# Reading a minibinder interface through its mutations

The target is a 2EXR domain-containing protein from Pleosporales.

Target sequence: MTVEPRTVNAELTHQTPTDREYYLISSTLVPAVLQACREAQNHGLYQKAFSELAVHGHGAQYVWVDFATDTIDIGESMFDSFKPVASSIQHLRFAREMQAEWFYHTEVEDVKYFVNAKEIWVVPLDGLFSCVGATEEHYWPCGDESVFFIDPDNRERVFRGPDGEDEIDTMYGPKEGMSR

Starting minibinder sequence: SHNPFVDSLKEVLRNKEAYDLLKRLVKEGVSEEEAEIIDEYFEKLRNAALKPGDTEEEIIELAKEFFNKVSLPTAKKFLRNLEDIYSGKIPPNQ

Predicted complex (target, then binder):
């Protein structure tokens, strides 16, 4: 039985300032096949993941995932917080201001924790043009051709790798009478 | 190897007026408990910034610890106000 690819939300959140730790949450519904079919659960079509990040009694205790097919969307959650489970993630999605000083010079180095990532999907919160140069400037464990940039203003528009960056640069780069 | 984020943060942390302004702006509208975390980490960060020698790694680790203990909106507020103070968009003596 082939599992349909999904984007699975798995985020760490801070529900109140008095809590000492972020908690695991997921907005993604449990796959309907797991709710209706004990055989799917028993045969391990999906696995319970991210329990290492759970806090007993708070938020989700795990998330149902097929790591081979599901894209894990961690949103704006800190990469460092995902370090215990990073090697399990094969298809990563995250959202960042790509040109913000903290990300550009420091936080982006933590992407290296996703050593088994086959794809990395990026939502550039500071605009699609902020992605130009990203594959050259940063280390991507999945390889440059497997980095994807999602238009934050039209999440159906996706640009792939260095050729995708060139397309973005053409669409949004300087077009005034100062030709290069 | 310079890290422009660390450089800008150290400059703001070393200037008492800029430090006080950044702390005040980050604490606006937060709970009393989050305000205590902000006070603790601002003191740790300033102490690290005032040390002689290379404290880049210590400051990065303190920033990561701080961001893990506060809400995401508070972390974003810290980063935005740091940039605005450092760039001169918000003068330190406000």
């Amino acid at each position: 039985m082939t599992v349909e690819p999904r984007t699975v939300n798995a985020e760490l959140t801070h529900q109140t300032p008095t809590d000492r730790e972020y908690y695991l949450i997921s907005s993604t519904l449990v796959p309907a096949v797991l709710q209706a079919c004990r055989e799917a659960q028993n045969h391990g079509l999906y696995q319970k993941a991210f329990s290492e990040l759970a806090v007993h009694g708070h938020g989700a205790q795990y998330v149902w995932v097929d790591f081979a097919t599901d894209t894990i969307d961690i949103g704006e959650s800190m990469f460092d917080s995902f370090k215990p489970v990073a090697s399990s993630i094969q298809h990563l999605r995250f959202a960042r201001e790509m040109q913000a000083e903290w990300f550009y010079h420091t936080e982006v180095e933590d992407v290296k924790y996703f050593v088994n990532a086959k794809e990395i999907w990026v939502v550039p919160l500071d605009g699609l043009f902020s992605c130009v140069g990203a594959t050259e400037e940063h280390y991507w464990p999945c390889g440059d051709e497997s980095v994807f940039f999602i238009d934050p203003d039209n999440r159906e528009r996706v640009f792939r790798g260095p050729d995708g960056e060139d397309e973005i640069d053409t669409m949004y780069g300087p077009k005034e009478g100062m030709s290069r | 190897s310079h890290n422009p984020f660390v450089d800008s943060l150290k400059e703001v942390l070393r200037n008492k007026e800029a430090y006080d302004l950044l702390k005040r702006l980050v604490k606006e509208g937060v709970s009393e408990e989050e305000a205590e975390i902000i006070d603790e980490y601002f003191e740790k960060l300033r102490n690290a910034a005032l040390k002689p020698g290379d404290t880049e790694e210590e400051i990065i680790e303190l920033a990561k610890e701080f961001f893990n203990k506060v809400s995401l909106p508070t972390a974003k507020k810290f980063l935005r106000n740091l940039e605005d103070i450092y760039s001169g968009k918000i003068p330190p003596n406000q």

All structures and binding effects described here are computational predictions, and none was measured in an experiment.

## 1. N68D

In the starting binder, N68 sits in helix 4 and forms a hydrogen bond with target S81. Replacing it with aspartate is predicted to weaken binding, so the starting design remains the parent sequence, the best design so far and the basis for the next mutant.

D68 loses that bond and only grazes target Y22, M78 and S81. Aspartate has nearly the shape of asparagine, but it cannot donate a hydrogen bond, and its negative charge is probably unwelcome near target D80.

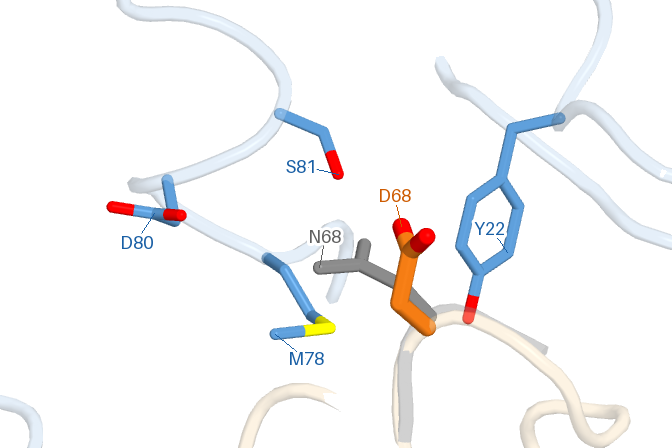
N68D near target Y22, M78, D80 and S81, with the old side chain in gray, the new one in orange and target residues in blue. Here and below, any dashes link polar atoms that lie close in one sampled model; only those that persist from model to model count as bonds in the text.

## 2. L72F

Binder L72, in helix 5, makes only glancing contact with target Y22 and E76. With phenylalanine here, the mutant is predicted to bind more weakly, and leucine stays.

F72 does rest against both target residues, so added contact is not necessarily useful contact. The rigid ring may be awkward to accommodate at this site.

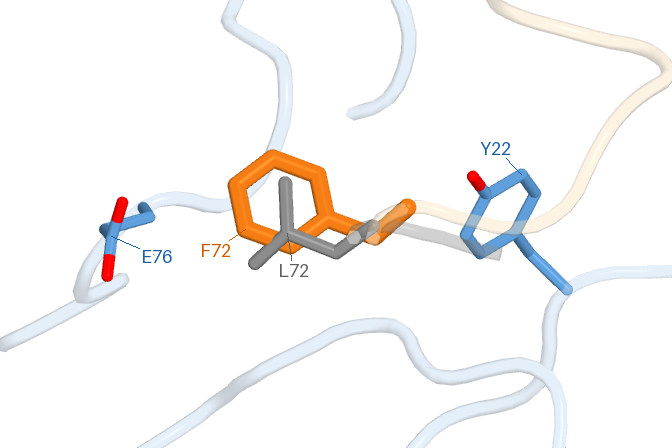
L72F beside target Y22 and E76.

## 3. L72Y

The same leucine, lying lightly against target Y22 and E76, now becomes tyrosine. By the model, this mutant is less likely to bind, and it is set aside.

Y72 lies against target E76 and forms a hydrogen bond with it. That bond evidently does not compensate for the cost of the change, which may come from the bulky ring that tyrosine shares with phenylalanine.

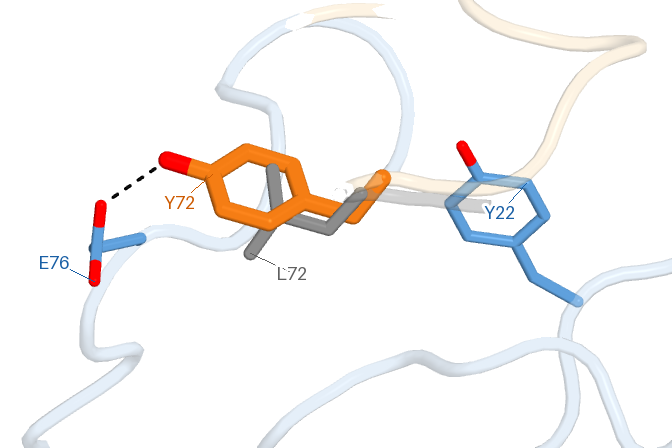
L72Y beside target Y22 and E76.

## 4. E33Y

Binder E33, in helix 3, just brushes T18 in a target loop. Mutation to tyrosine is predicted to strengthen binding, and E33Y joins the parent sequence.

Y33 leans on target R20. An aromatic face is a good partner for arginine's flat, charged end and its hydrocarbon stem. This may contribute to the gain, but so may the removal of glutamate, and this mutant cannot separate the two.

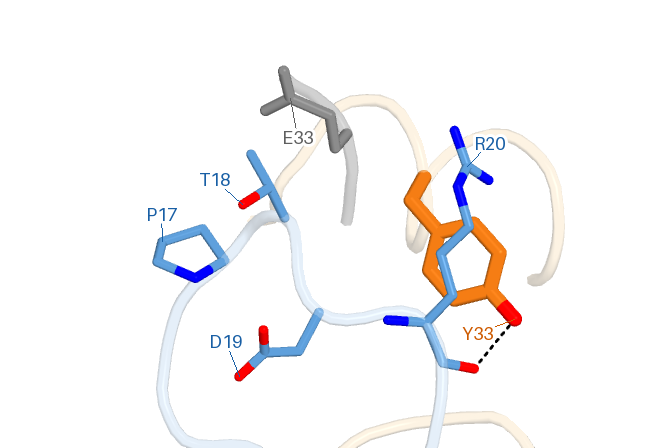
E33Y beside the target loop from P17 to R20.

## 5. S8K

S8, in binder helix 1, has no persistent contact with the target. Lysine in its place leaves predicted binding about the same, and the parent sequence keeps serine.

K8 forms a salt bridge with target E101, but binder E83 now also lies close to that glutamate. Repulsion between the two acids may cancel the attraction. Exposed salt bridges also often contribute little, because water already solvates both charges well.

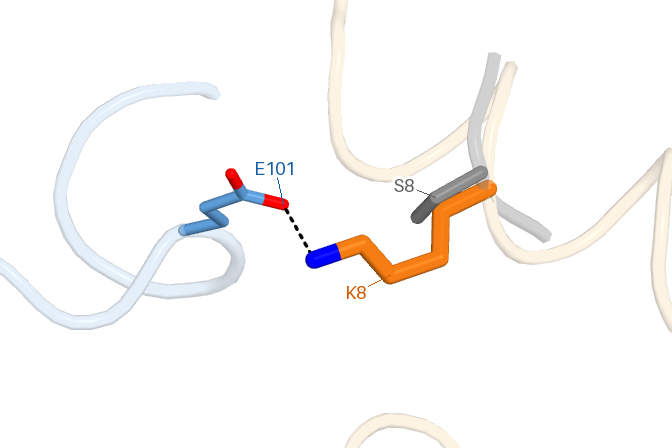
S8K near target E101.

## 6. F5Y

Binder F5, in helix 1, rests against target E101 and W102. Tyrosine adds just a hydroxyl to its ring. The mutant is predicted to bind much more weakly and is discarded.

Y5 still touches E101 and W102 and also reaches target H105, so the contacts alone do not explain the loss. One possibility is that the site is snug and poorly suited to a polar group, which must shed water to enter.

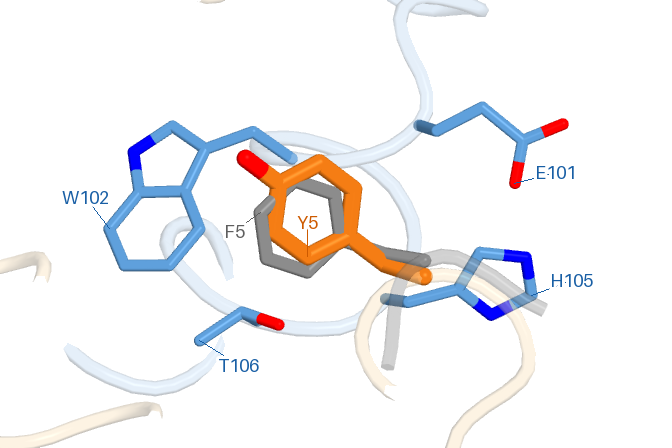
F5Y among target E101, W102, H105 and T106.

## 7. K76E

K76, in binder helix 5, forms a salt bridge with target E76, which happens to share its number. Changing the lysine to glutamate is predicted to weaken binding sharply, so lysine is retained.

The model finds no reliable bound arrangement for this mutant, leaving no new contacts to interpret. The likely cause is that an attractive pair has become two negative charges facing each other.

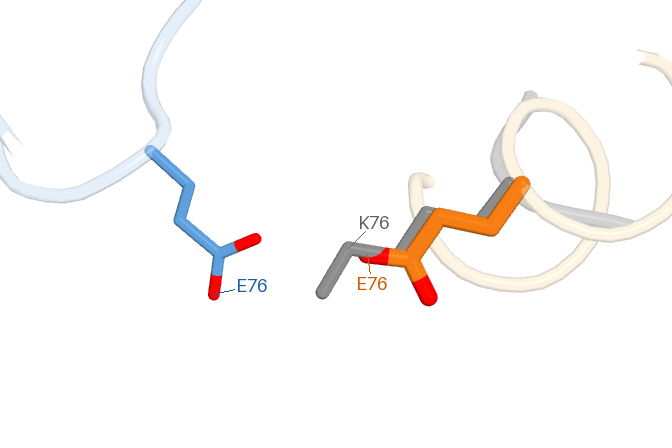
Binder mutation K76E opposite target E76.

## 8. P4E

Binder P4, at the start of helix 1, lies against target H105. A glutamate here makes the binder less likely to bind, by the model, and the parent sequence is unchanged.

E4 still touches H105, so the partner is the same. Proline restricts the backbone and suits the first turn of a helix, and its compact ring may hold this contact more steadily than a flexible, charged side chain can.

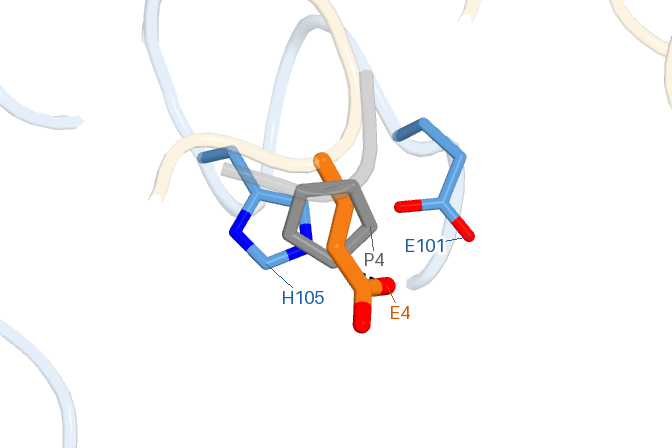
P4E near target E101 and H105.

## 9. F5L

Binder F5, whose ring sits against target E101 and W102, is changed to leucine. The predicted result is weaker binding, and phenylalanine stays.

L5 touches the same target residues and is also nonpolar. Hydrophobicity alone therefore seems insufficient: a branched side chain probably fits against the tryptophan less well than a broad, flat ring.

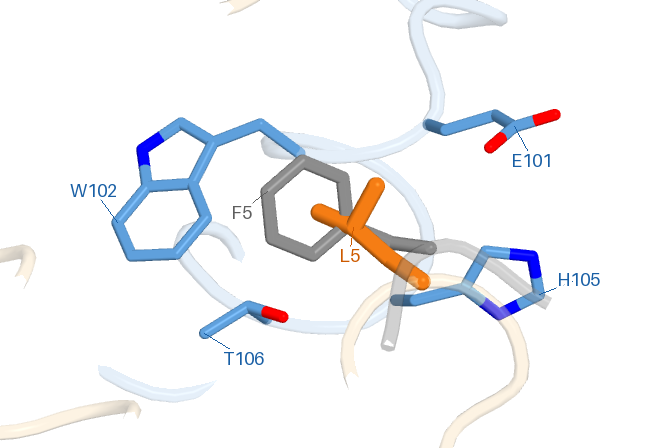
F5L with target E101, W102, H105 and T106.

## 10. A63L

A63, in binder helix 4, touches target W102 with its methyl group. With leucine in this position, the mutant is predicted to bind more tightly. It becomes the parent sequence, now carrying E33Y and A63L.

L63 has the same partner, W102. The larger nonpolar side chain probably fills space that alanine left open and covers more of the tryptophan ring, while remaining well suited to a helix.

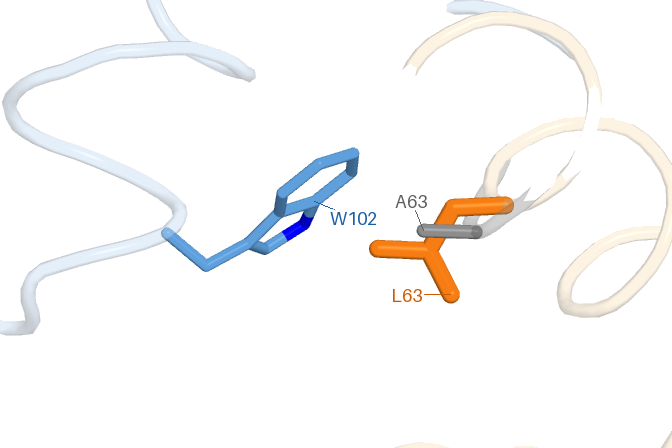
A63L against target W102.

## 11. L72Y

In the current parent sequence, binder L72 makes a backbone hydrogen bond with target Y22. Tyrosine is tried here again, this time alongside Y33 and L63. The mutation is predicted to weaken binding and is not carried forward.

Y72 lies against target E76, and the backbone bond to Y22 is no longer seen. A side-chain mutation leaves the backbone's bonding groups intact, so this suggests that the ring shifts the local geometry, consistent with the earlier aromatic mutants at this position.

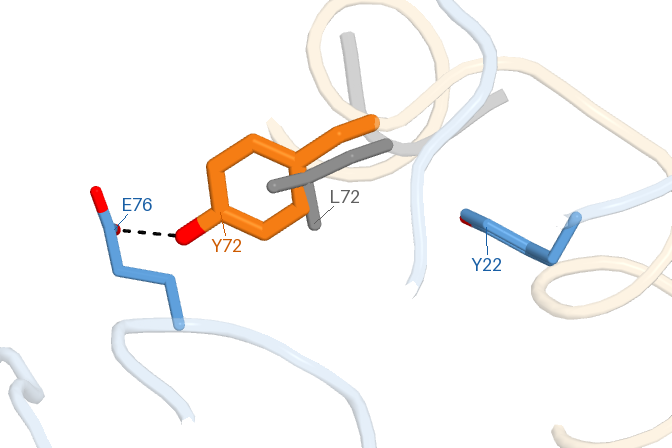
L72Y near target Y22 and E76.

## 12. F67M

Binder F67, in helix 4, nestles against target M78 and W102. Substituting methionine has little effect on predicted binding, and the parent sequence keeps F67.

M67 preserves both contacts and makes a backbone hydrogen bond with target Y22, while neighboring binder N68 gains contact with M78. Flexible methionine can probably mold itself to this nonpolar patch, so the position does not appear to require a ring.

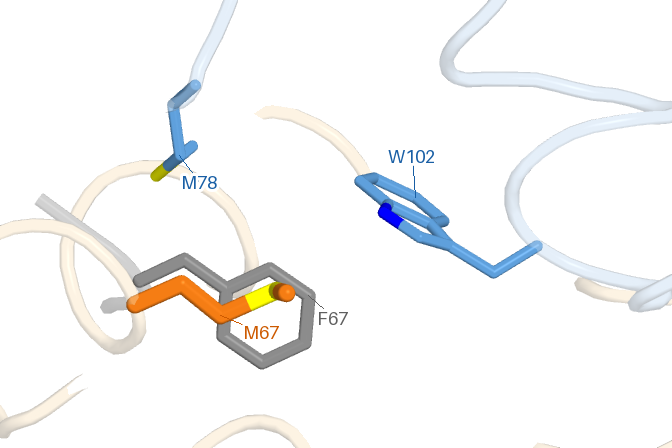
F67M against target M78 and W102.

## 13. K64H

K64, in binder helix 4, lies along target W102 and forms a salt bridge with target D110. The histidine mutant is predicted to bind more weakly, so lysine remains.

H64 touches target D80 and W102, and a hydrogen bond to D110 replaces the salt bridge. Histidine is shorter and mostly uncharged at neutral pH. Lysine probably suits the site because it supplies both a hydrocarbon stem for the tryptophan and a full positive charge for the aspartate.

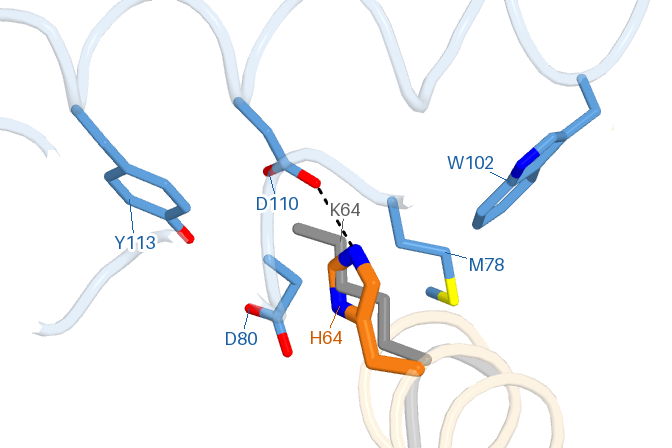
K64H among target M78, D80, W102, D110 and Y113.

## 14. F5L

With L63 in place, binder F5 contacts target E101, W102 and H105. Leucine is tested at position 5 in this background. By the model, the mutant is far less likely to bind, and it is dropped.

L5 keeps E101 and W102 as partners but does not reach H105. Losing that contact may help explain why the penalty is larger than before. The nonpolar bulk added at position 63 does not appear to make up for the missing ring.

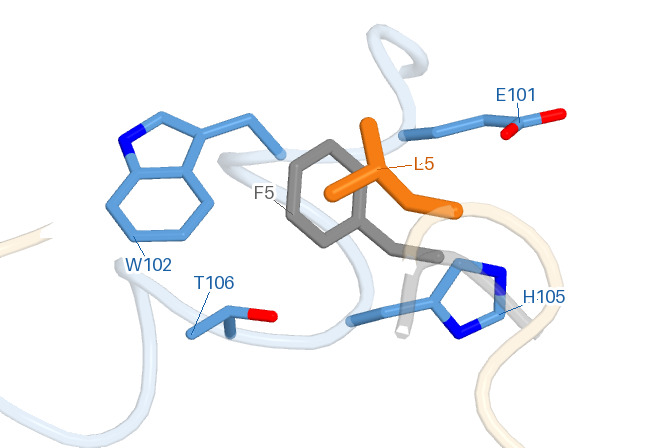
F5L in the L63 background, with target E101, W102, H105 and T106.

## 15. F5E

The same binder phenylalanine, in contact with target E101, W102 and H105, becomes glutamate. Predicted binding weakens greatly, and the parent sequence stands.

No dependable complex emerges from the model. The mutation removes the aromatic surface next to W102 and would put a negative charge near target E101, and both changes probably contribute.

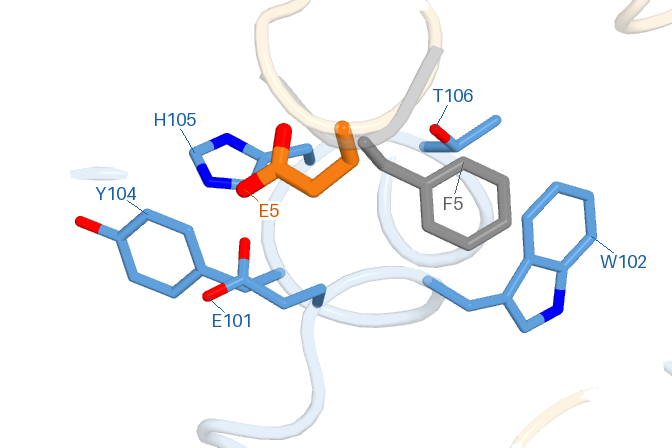
F5E laid onto the parent sequence's pose, with target E101, W102, Y104, H105 and T106.

## 16. N68K

Binder N68 now forms hydrogen bonds with target D80 and S81. Lysine replaces it, and the mutant is predicted to bind more tightly. N68K joins E33Y and A63L in the parent sequence.

K68 lies against target M78 and D80 and forms a salt bridge with D80. The gain comes despite the loss of asparagine's hydrogen bonds and of a contact between binder S71 and target H14. Taken with N68D, this suggests that charge matters here: near D80, the model favors a positive side chain and disfavors a negative one.

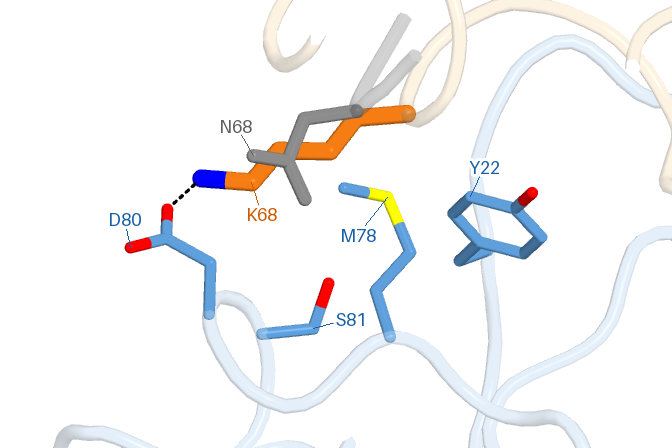
N68K near target Y22, M78, D80 and S81.

## 17. Y33D

Binder Y33 leans on target R20 and forms a hydrogen bond with its backbone. With aspartate here, the mutant is about as likely to bind, by the model, and tyrosine is kept.

D33 gives up R20 and touches target T18 instead. The earlier gain from E33Y therefore need not mean that a ring is essential, or that negative charge is harmful here. The loop may accept several ways of making contact, though the contacts do not fully explain the tie.

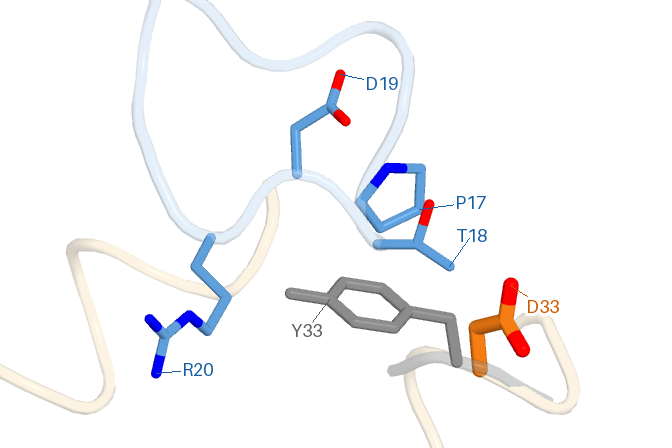
Y33D beside target P17, T18, D19 and R20.

## 18. F5Q

Binder F5, resting on target E101 and W102 in the current parent sequence, is changed to glutamine. The mutation is predicted to weaken binding severely and is not adopted.

Q5 touches E101, W102 and H105, while binder S31 loses its contact with target P17. Glutamine is neutral, so charge repulsion cannot account for every loss at position 5. The site seems to favor a flat, wholly nonpolar ring.

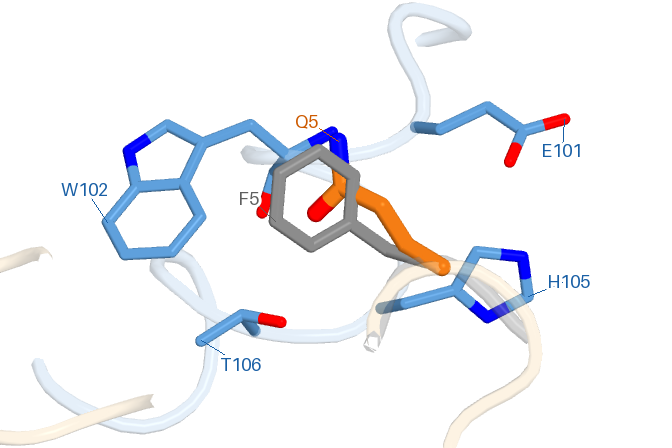
F5Q among target E101, W102, H105 and T106.

## What this target wants from a binder

The best design carries E33Y, A63L and N68K. It is predicted to bind much more tightly than the starting design, and the model is confident in its interface.

Final sequence: SHNPFVDSLKEVLRNKEAYDLLKRLVKEGVSEYEAEIIDEYFEKLRNAALKPGDTEEEIIELLKEFFKKVSLPTAKKFLRNLEDIYSGKIPPNQ

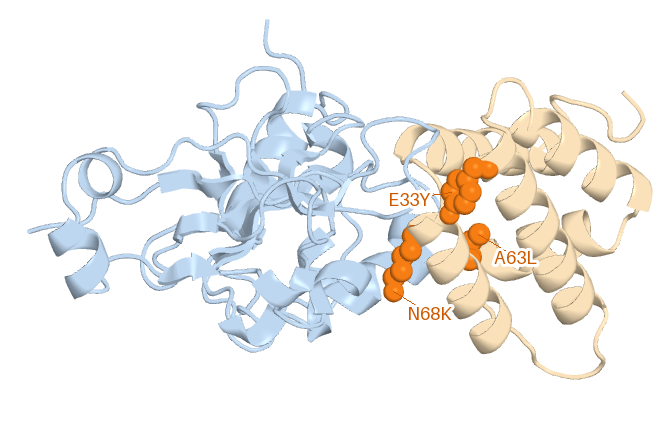
The final complex, with the target in pale blue, the binder in pale orange and the side chains that differ from the start as orange spheres.

The predictions favor a close nonpolar fit around target W102, supplied by binder F5, L63, F67, L79 and the stem of K64. Position 5 is especially demanding, since tyrosine, leucine, glutamate and glutamine all weaken predicted binding. Position 63 favors leucine over alanine, while position 67 accepts phenylalanine or methionine.

Around this center, the predictions favor lysines facing the target's acids: binder K64 with target D110, K68 with D80, and K76 with target E76. An extra salt bridge from position 8 brings no clear benefit.

At the edges, proline is preferred to glutamate at binder position 4, against target H105. Position 33, beside the target's P17 to R20 loop, favors tyrosine over glutamate and also tolerates aspartate. Binder N3, S31, I60 and V70 make further contacts, but their preferences are untested.

The predictions argue against replacing F5, putting acids at binder positions 68 or 76, exchanging K64 for histidine, or placing phenylalanine or tyrosine at position 72, even when the ring adds contact.